The binder covers a patch of a DUF6894 domain-containing protein from Mycoplana dimorpha where a helix, a strand and a long loop come together. The surface mixes hydrophobic side chains with many acidic ones.

Target sequence: MPQYYFAITDNEGSQSPDDAFDLSDDNAAIQQARKTLAEMAVDGLPKDAAHPLAVRVYGPDRDLIAELRLDYSSEIYWSRCKNPPRNPTPGRSR

The starting design, a 91-residue minibinder, meets it mainly through its first helix, helped by the following loop and the third helix.

Starting sequence: SKYSEEEREKIERRLRYLARFYFTMLYPEAGSPMALLSEKEEKELFRELFEIVEKYEKKGKLSDETKREIRKEFMKVIKEYYEKYIRPRLQ

This is the structural model for those sequences.
Amino acid sequence: MPQYYFAITDNEGSQSPDDAFDLSDDNAAIQQARKTLAEMAVDGLPKDAAHPLAVRVYGPDRDLIAELRLDYSSEIYWSRCKNPPRNPTPGRSR
Amino acid sequence: SKYSEEEREKIERRLRYLARFYFTMLYPEAGSPMALLSEKEEKELFRELFEIVEKYEKKGKLSDETKREIRKEFMKVIKEYYEKYIRPRLQ
């Protein structure tokens, strides 16, 4: 079975475990990276858009074949606040 | 000697992501393995993982060989917690 490698990115930077994992093909490796990313999100969403959670997948030749990212954003509607902020968040549409 | 509060928090967060990664990669057919640990068991897991970090920190700069040894010890602890607490609780 082909060997794959992974790197994990968070607020503090990347971690590249040097462990090889035997997976059937590129798609199988990408699916495991997707599951890893979902599991990491359980410990908390990224604090800001500059620091997404990510998992990079490297193939048998150590080439980068995929990068999966999880970005978080939110919009807060101030309708329940007596004194809403004067300038709403710029990312608001409509 | 010891890590600052800020450094400790950074290390603990990175350990959590690594544990999620190793559980996922070692046990691909399990759902969410860490969800089956109690709060006490999870705390014990991360205390053990942090002790491994402290053990190797005393050796100074991390060589590739030292990093590989850390990862071997990490995987050993992950496997022990899986077999002891998680596997018996799977249906």
């Amino acid at each position: 079975m082909p060997q794959y490698y992974f790197a994990i990115t968070d607020n503090e930077g990347s971690q590249s475990p040097d462990d090889a994992f035997d997976l059937s093909d590129d798609n199988a490796a990408i699916q495991q990276a997707r599951k890893t990313l979902a599991e990491m999100a359980v410990d908390g969403l990224p604090k800001d858009a500059a620091h997404p959670l990510a998992v990079r997948v490297y193939g048998p030749d150590r080439d980068l074949i995929a990068e999966l990212r999880l970005d978080y954003s939110s919009e807060i509607y101030w309708s329940r606040c007596k004194n809403p902020p004067r300038n709403p968040t710029p990312g608001r549409s409509r | 000697s010891k890590y600052s509060e800020e450094e400790r928090e950074k290390i603990e967060r990175r350990l959590r992501y690594l544990a999620r990664f190793y559980f996922t990669m070692l046990y691909p057919e399990a759902g969410s393995p860490m969800a089956l640990l109690s709060e006490k068991e999870e705390k014990e897991l991360f205390r053990e993982l942090f002790e491994i970090v402290e053990k190797y920190e005393k050796k100074g700069k991390l060589s590739d060989e030292t990093k590989r040894e850390i990862r071997k010890e990490f995987m050993k602890v992950i496997k022990e917690y899986y077999e002891k607490y998680i596997r018996p609780r799977l249906q």

All structures and binding outcomes here are computed predictions, and none has been checked by experiment. Each variant is compared with the baseline, the best design up to that point, and substitutions always refer to the binder.

## Variant 1: K10V

The binder's Lys10, in the first helix, forms a salt bridge with target Glu12. What happens when it becomes valine?

Predicted affinity stays about level, so the baseline is kept. Val10 still touches Glu12 but cannot pair with its charge, which suggests that this salt bridge contributes little.

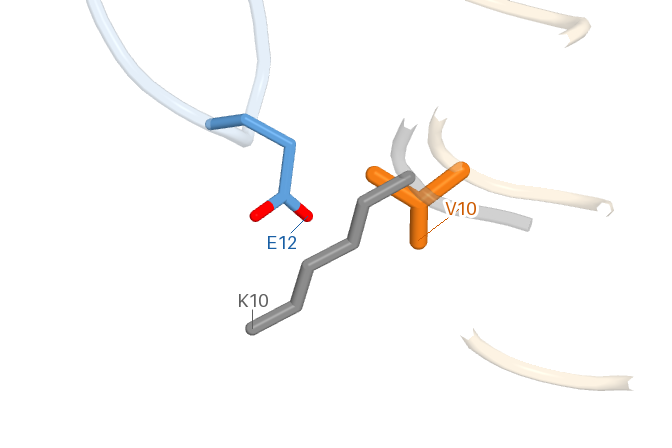
K10V beside target Glu12, with the old side chain in gray, the new one in orange and target residues in blue, as in every close-up. Here and below, any dashes link polar atoms that lie close in one sampled model; only those that persist from model to model count as bonds in the text.

## Variant 2: G31L

Gly31, in the binder's loop, only grazes target Glu39. What does a leucine do here?

The modelled interaction is essentially unchanged, and the substitution is not retained. Leu31 finds no lasting partner on the target, so its added hydrophobic surface apparently goes unused.

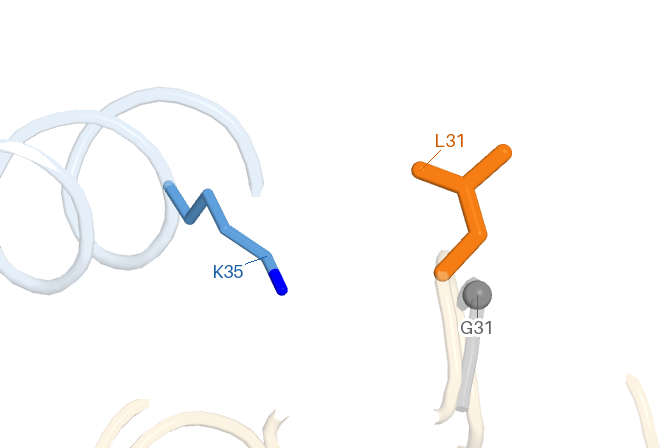
G31L, shown with target Lys35.

## Variant 3: Y17F

Tyr17, in the binder's first helix, lies against target Asp10, Met40 and Leu53. How does the design respond to phenylalanine, the same ring without its hydroxyl?

Predicted affinity falls sharply, and the binder can no longer be placed reliably. A wholly nonpolar ring may be a poor neighbor for Asp10, though the tyrosine's contacts do not explain so large an effect.

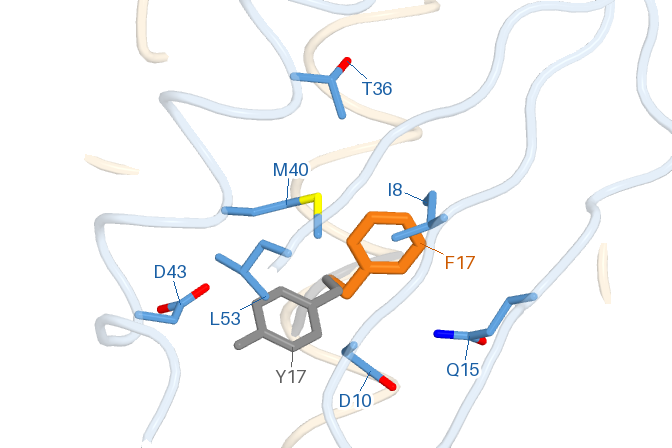
Y17F laid onto the baseline's pose, with target Asp10, Met40 and Leu53.

## Variant 4: Y17D

What if the same Tyr17 gives up its ring, which reaches target Met40 and Leu53, for a short, acidic aspartate?

This substitution is predicted to stabilize the complex and becomes the baseline. Asp17 touches target Asp10, loses Met40 and Leu53, and sits near the like charges of Asp10 and Asp43. The binder's Arg14 also loses its salt bridge to Asp10, while its Tyr22 settles more closely against target Asp19. These contacts hardly account for the gain, but a small polar side chain may suit the site better than a ring.

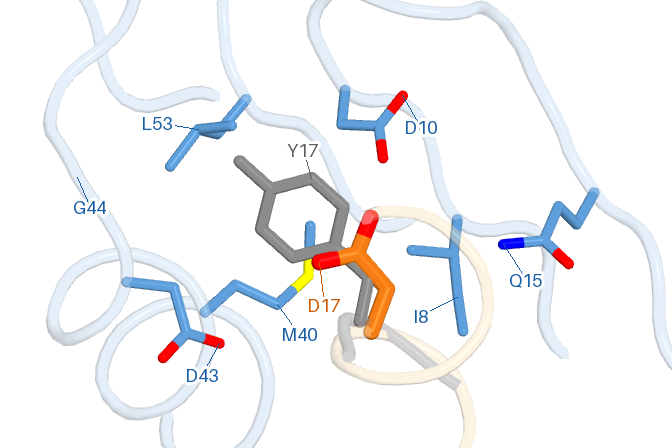
Y17D among target Asp10, Met40, Asp43 and Leu53.

## Variant 5: D17Y+R20N+Y22R

Binder Asp17 touches target Asp10, Arg20 forms salt bridges with target Glu39 and Asp43, and Tyr22 hydrogen-bonds to target Asp19. What follows from replacing them together?

The modelled interaction gets much weaker, with no dependable binding arrangement. The variant undoes the previous gain, and neutral asparagine cannot replace arginine's charge pairing with the target helix. Either could contribute, as could the loss of the Tyr22 ring.

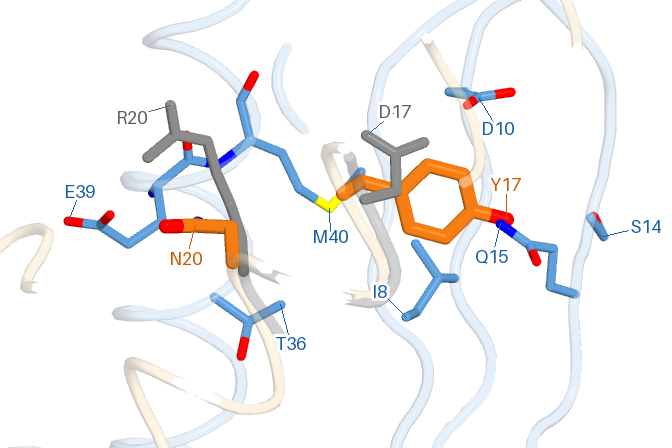
D17Y and R20N overlaid on the baseline's pose, near target Asp10, Glu39 and Met40.

## Variant 6: R13F+R14Q+L18P

In the binder's first helix, Arg13 touches target Glu12, Arg14 hydrogen-bonds through its backbone to target Gln15, and Leu18 rests against that glutamine. How does this set of substitutions fare?

It is predicted to diminish binding severely, leaving the binder's position uncertain. Proline lacks the backbone NH that a helix needs and may distort the main binding element. Removing positive charge beside an acidic loop is another plausible cause.

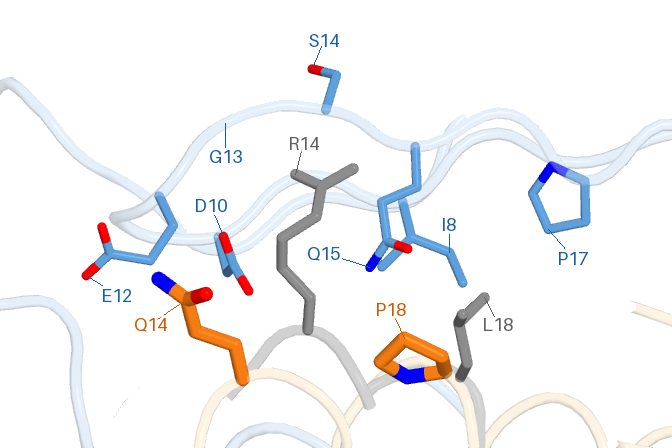
L18P and R14Q on the baseline's pose, beside target Asp10, Glu12 and Gln15.

## Variant 7: P28E

Pro28, in the binder's loop, accepts a backbone hydrogen bond from target Lys35. What is the effect of a glutamate next to that lysine?

Predicted affinity drops steeply. Glu28 keeps the backbone bond but forms no salt bridge. Binder Thr24 loses its hydrogen bond to target Gln32, and binder Arg71 switches from target Asp19 to Asp18. Proline's rigidity probably helps hold the loop and the neighboring helix end in place.

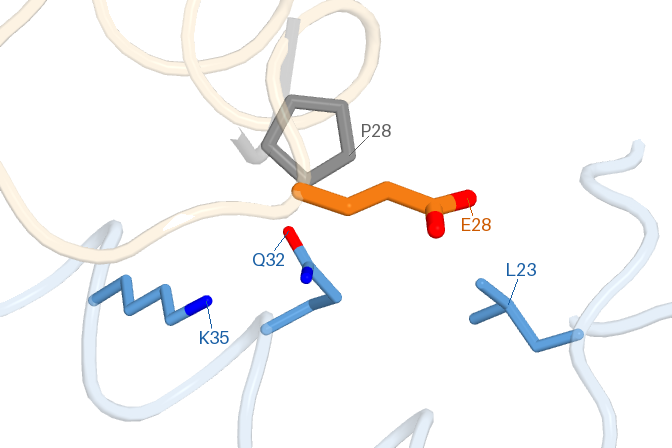
P28E with target Leu23, Gln32 and Lys35.

## Variant 8: S32Y

Ser32, in the same binder loop, hydrogen-bonds to target Glu39. What changes with a much larger tyrosine?

Little changes in predicted affinity, and the baseline stands. Tyr32 trades the hydrogen bond for contact with target Lys35 and Glu39, while binder Arg68 and Arg71 gain salt bridges to target Asp18. The gains and the loss may simply offset each other.

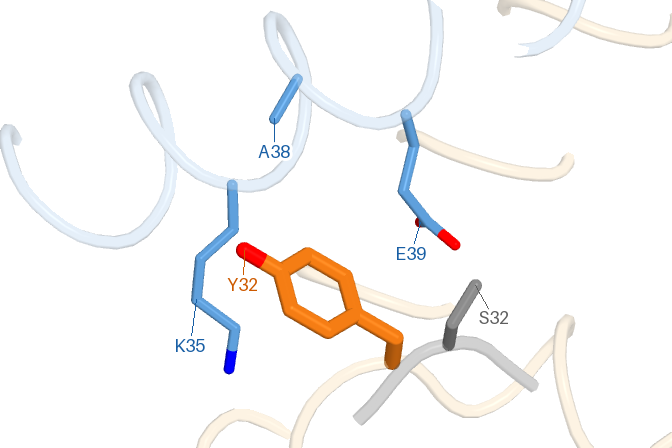
S32Y beside target Lys35, Ala38 and Glu39.

## Variant 9: Y22S+P28Q+R68N

The binder's Tyr22 hydrogen-bonds to target Asp19 and leans on target Phe21. Its Pro28 bonds through the backbone to target Lys35, and Arg68, in the third helix, has no regular partner. Where do these substitutions leave the design?

They are predicted to destabilize the complex substantially. Ser22 and Asn68 make no persistent target contact, while Gln28 keeps the backbone bond and touches target Gln32. Serine seems too short to stand in for tyrosine, but losing the proline was already costly alone.

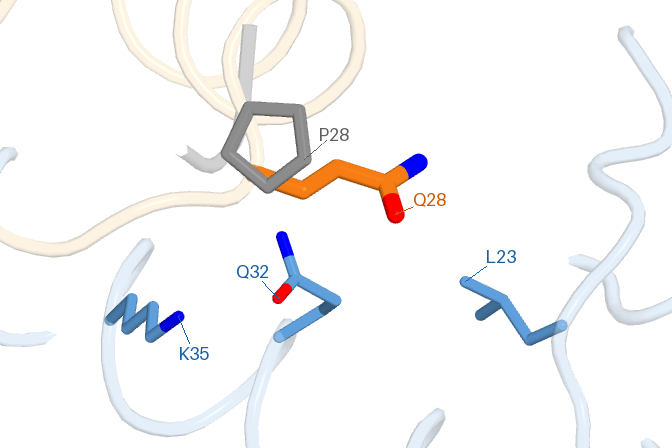
P28Q near target Leu23, Gln32 and Lys35.

## Variant 10: R14K+R16K+M25F

Binder Arg14 contacts target Gln15, Arg16 touches target Asp43, and Met25 nestles among target Phe6, Phe21 and Gln32. What comes of swaps that preserve charge and hydrophobic character?

The modelled interaction weakens greatly. The lysines keep the arginines' partners, whereas Phe25 loses target Phe6 and reaches Leu23 instead. A rigid ring may fit this site less well than flexible methionine, although that substitution is not tested alone.

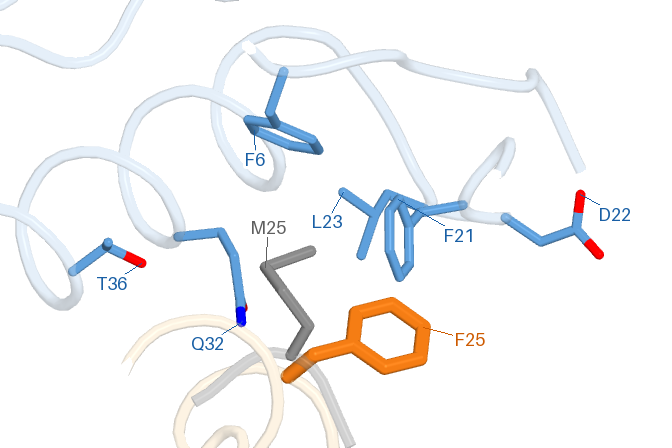
M25F among target Phe6, Phe21, Leu23 and Gln32.

## Variant 11: R16K+D17S+R71W

The binder's Arg16 touches target Asp43, and its Asp17 sits close to the acidic Asp10 and Asp43 of the target. Arg71, in the third helix, lies along target Pro17 and Asp18 and forms a salt bridge with Asp19. How does this combination compare?

It is predicted to boost binding, and all three substitutions enter the baseline. Lys16 still touches Asp43, Ser17 hydrogen-bonds to Asp10, and Trp71 spreads over target Ser16, Pro17 and Asp18. Binder Arg13 also gains a salt bridge to target Glu12. Relief of charge repulsion and a broad ring against proline are both plausible benefits, but the credit cannot be divided.

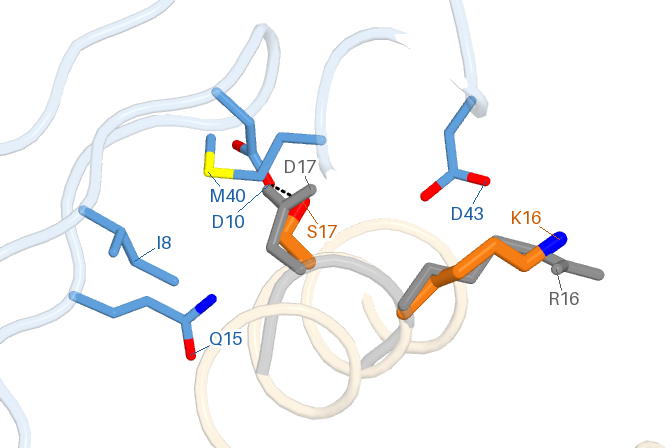
D17S and R16K with target Asp10, Met40 and Asp43.

## Variant 12: K10P+K16E+L18F

Along the binder's first helix, Lys10 touches target Glu12, Lys16 touches target Asp43, and Leu18 brushes target Ile8, Gln15 and Pro17. What results from changing these residues?

Predicted affinity falls a long way. Pro10 still meets Glu12, Phe18 makes only glancing contact, and Glu16 brings a negative charge up to Asp43. Binder Trp71 also slips off target Ser16 and Asp18. Repulsion and a proline-strained helix are both likely contributors.

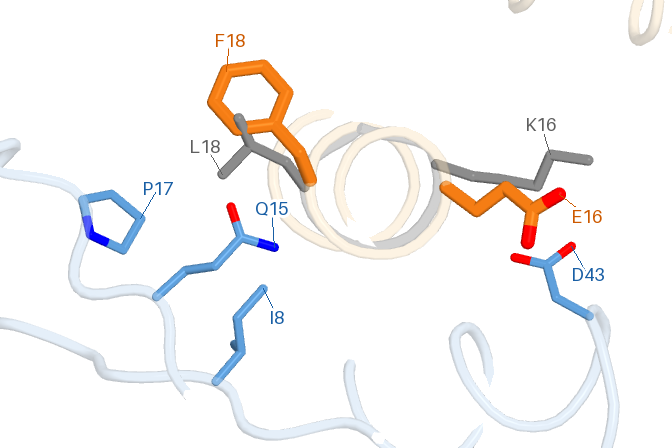
K16E and L18F beside target Ile8, Gln15, Pro17 and Asp43.

## Variant 13: R13K+R14T+R20N

Binder Arg13 pairs with target Glu12, Arg14 hydrogen-bonds to the target backbone at Glu12 and Ser14, and Arg20 pairs with target Glu39 and Asp43. How do lysine, threonine and asparagine serve in their places?

The variant is predicted to destabilize the complex severely, and no trustworthy pose emerges. Threonine and asparagine lack arginine's reach and charge, so the binder probably loses its hold on the target's loop and helix at once.

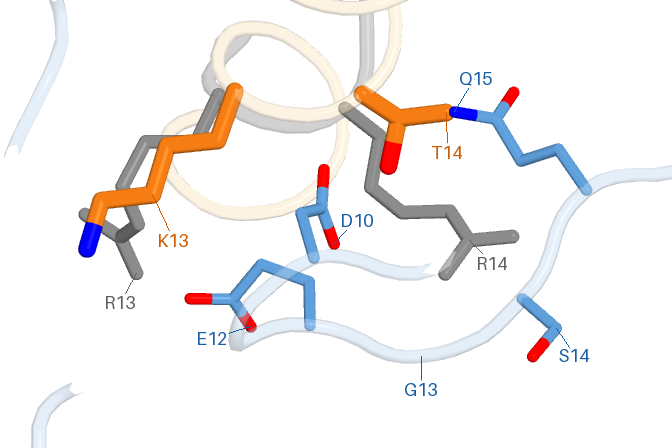
R14T and R13K superimposed on the baseline's pose, with target Glu12, Ser14 and Gln15.

## Variant 14: Y22R+T24N+W71I

The binder's Tyr22 contacts target Asp19 and Phe21, its Thr24 lies against target Lys35 and Thr36, and its Trp71 covers target Ser16 through Asp18. What does this trio of substitutions do?

The modelled interaction gets far weaker. Arg22 forms a salt bridge with Asp19 but leaves target Phe21, Asn24 hydrogen-bonds to target Thr36 and Glu39, and Ile71 scarcely reaches the target loop. The new polar bonds apparently cannot make up for the lost aromatic packing.

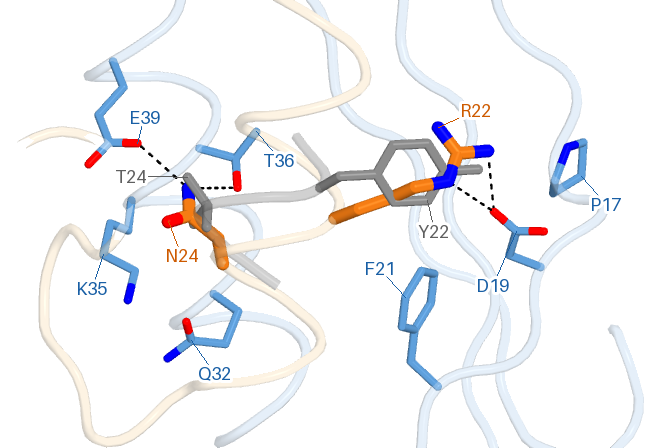
T24N and Y22R with target Asp19, Phe21, Thr36 and Glu39.

## Variant 15: S17Y

Binder Ser17 hydrogen-bonds to target Asp10. What happens when the original tyrosine returns in this setting?

Predicted affinity falls markedly. Tyr17 again reaches target Met40 and Leu53, but the hydrogen bond disappears, and binder Arg13 and Arg14 lie less closely against target Glu12. Taken with the phenylalanine and aspartate variants, this suggests that the site prefers a small polar residue, even though a ring touches more of the target.

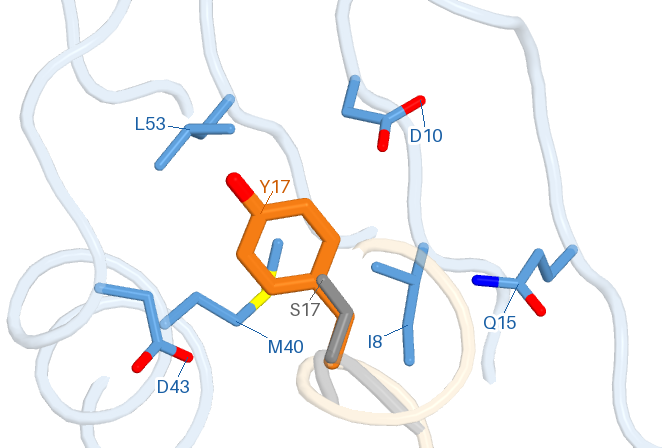
S17Y among target Asp10, Met40 and Leu53.

## Variant 16: R20E+F21R+P28A

Binder Arg20 pairs with target Glu39 and Asp43, and binder Pro28 bonds through its backbone to target Lys35. The binder's Phe21 sits among the target's Phe6, Ile8, Pro17, Phe21 and Thr36. What is the result of altering them together?

The combination is predicted to diminish binding drastically, with no convincing placement of the binder. It would set an acid against acids, push a charge into a hydrophobic patch and loosen the loop, and any of these might be enough.

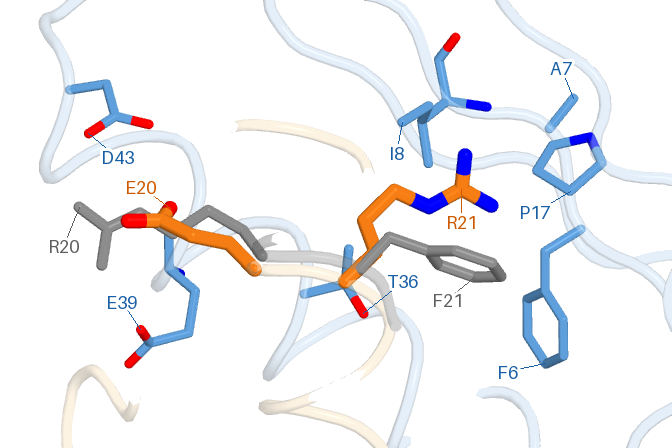
F21R and R20E laid onto the baseline's pose, with target Phe6, Ile8, Glu39 and Asp43.

## What the target wants

The best design is variant 11, which differs from the start by R16K+Y17S+R71W and has a confidently modelled interface with higher predicted affinity.

Final sequence: SKYSEEEREKIERRLKSLARFYFTMLYPEAGSPMALLSEKEEKELFRELFEIVEKYEKKGKLSDETKREIWKEFMKVIKEYYEKYIRPRLQ

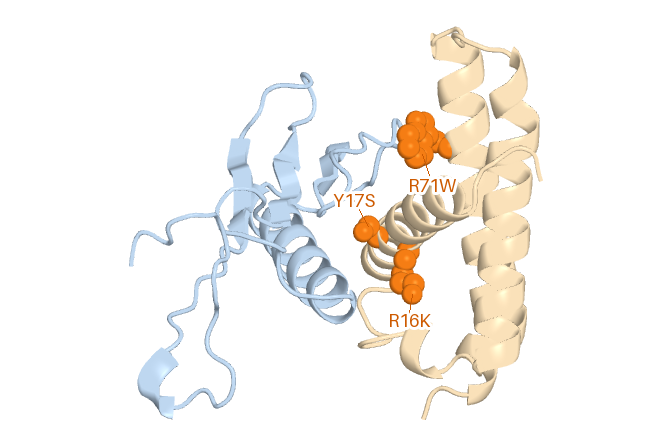
The final complex, with the target in pale blue, the binder in pale orange and side chains that differ from the start as orange spheres.

The predictions favor a hydrophobic center, with the binder's Phe21 and flexible Met25 against target Phe6 and Phe21. Around it they favor long, positive side chains: binder Arg13 and Arg14 at the loop bearing target Glu12, Arg20 at target Glu39 and Asp43, and Lys16 near Asp43. Aromatic Tyr22 and Trp71 on the binder cover the target loop from Ser16 to Phe21. Most of these positions are changed only in groups, so their individual importance is inferred.

Single substitutions give firmer support for a small polar residue at binder position 17, such as serine facing target Asp10, and for proline at binder position 28. Binder positions 10, 31 and 32 tolerate the single changes tried. The predictions argue against a ring at position 17, acids at 16 or 20, a charge in the hydrophobic center and proline within the binder's first helix.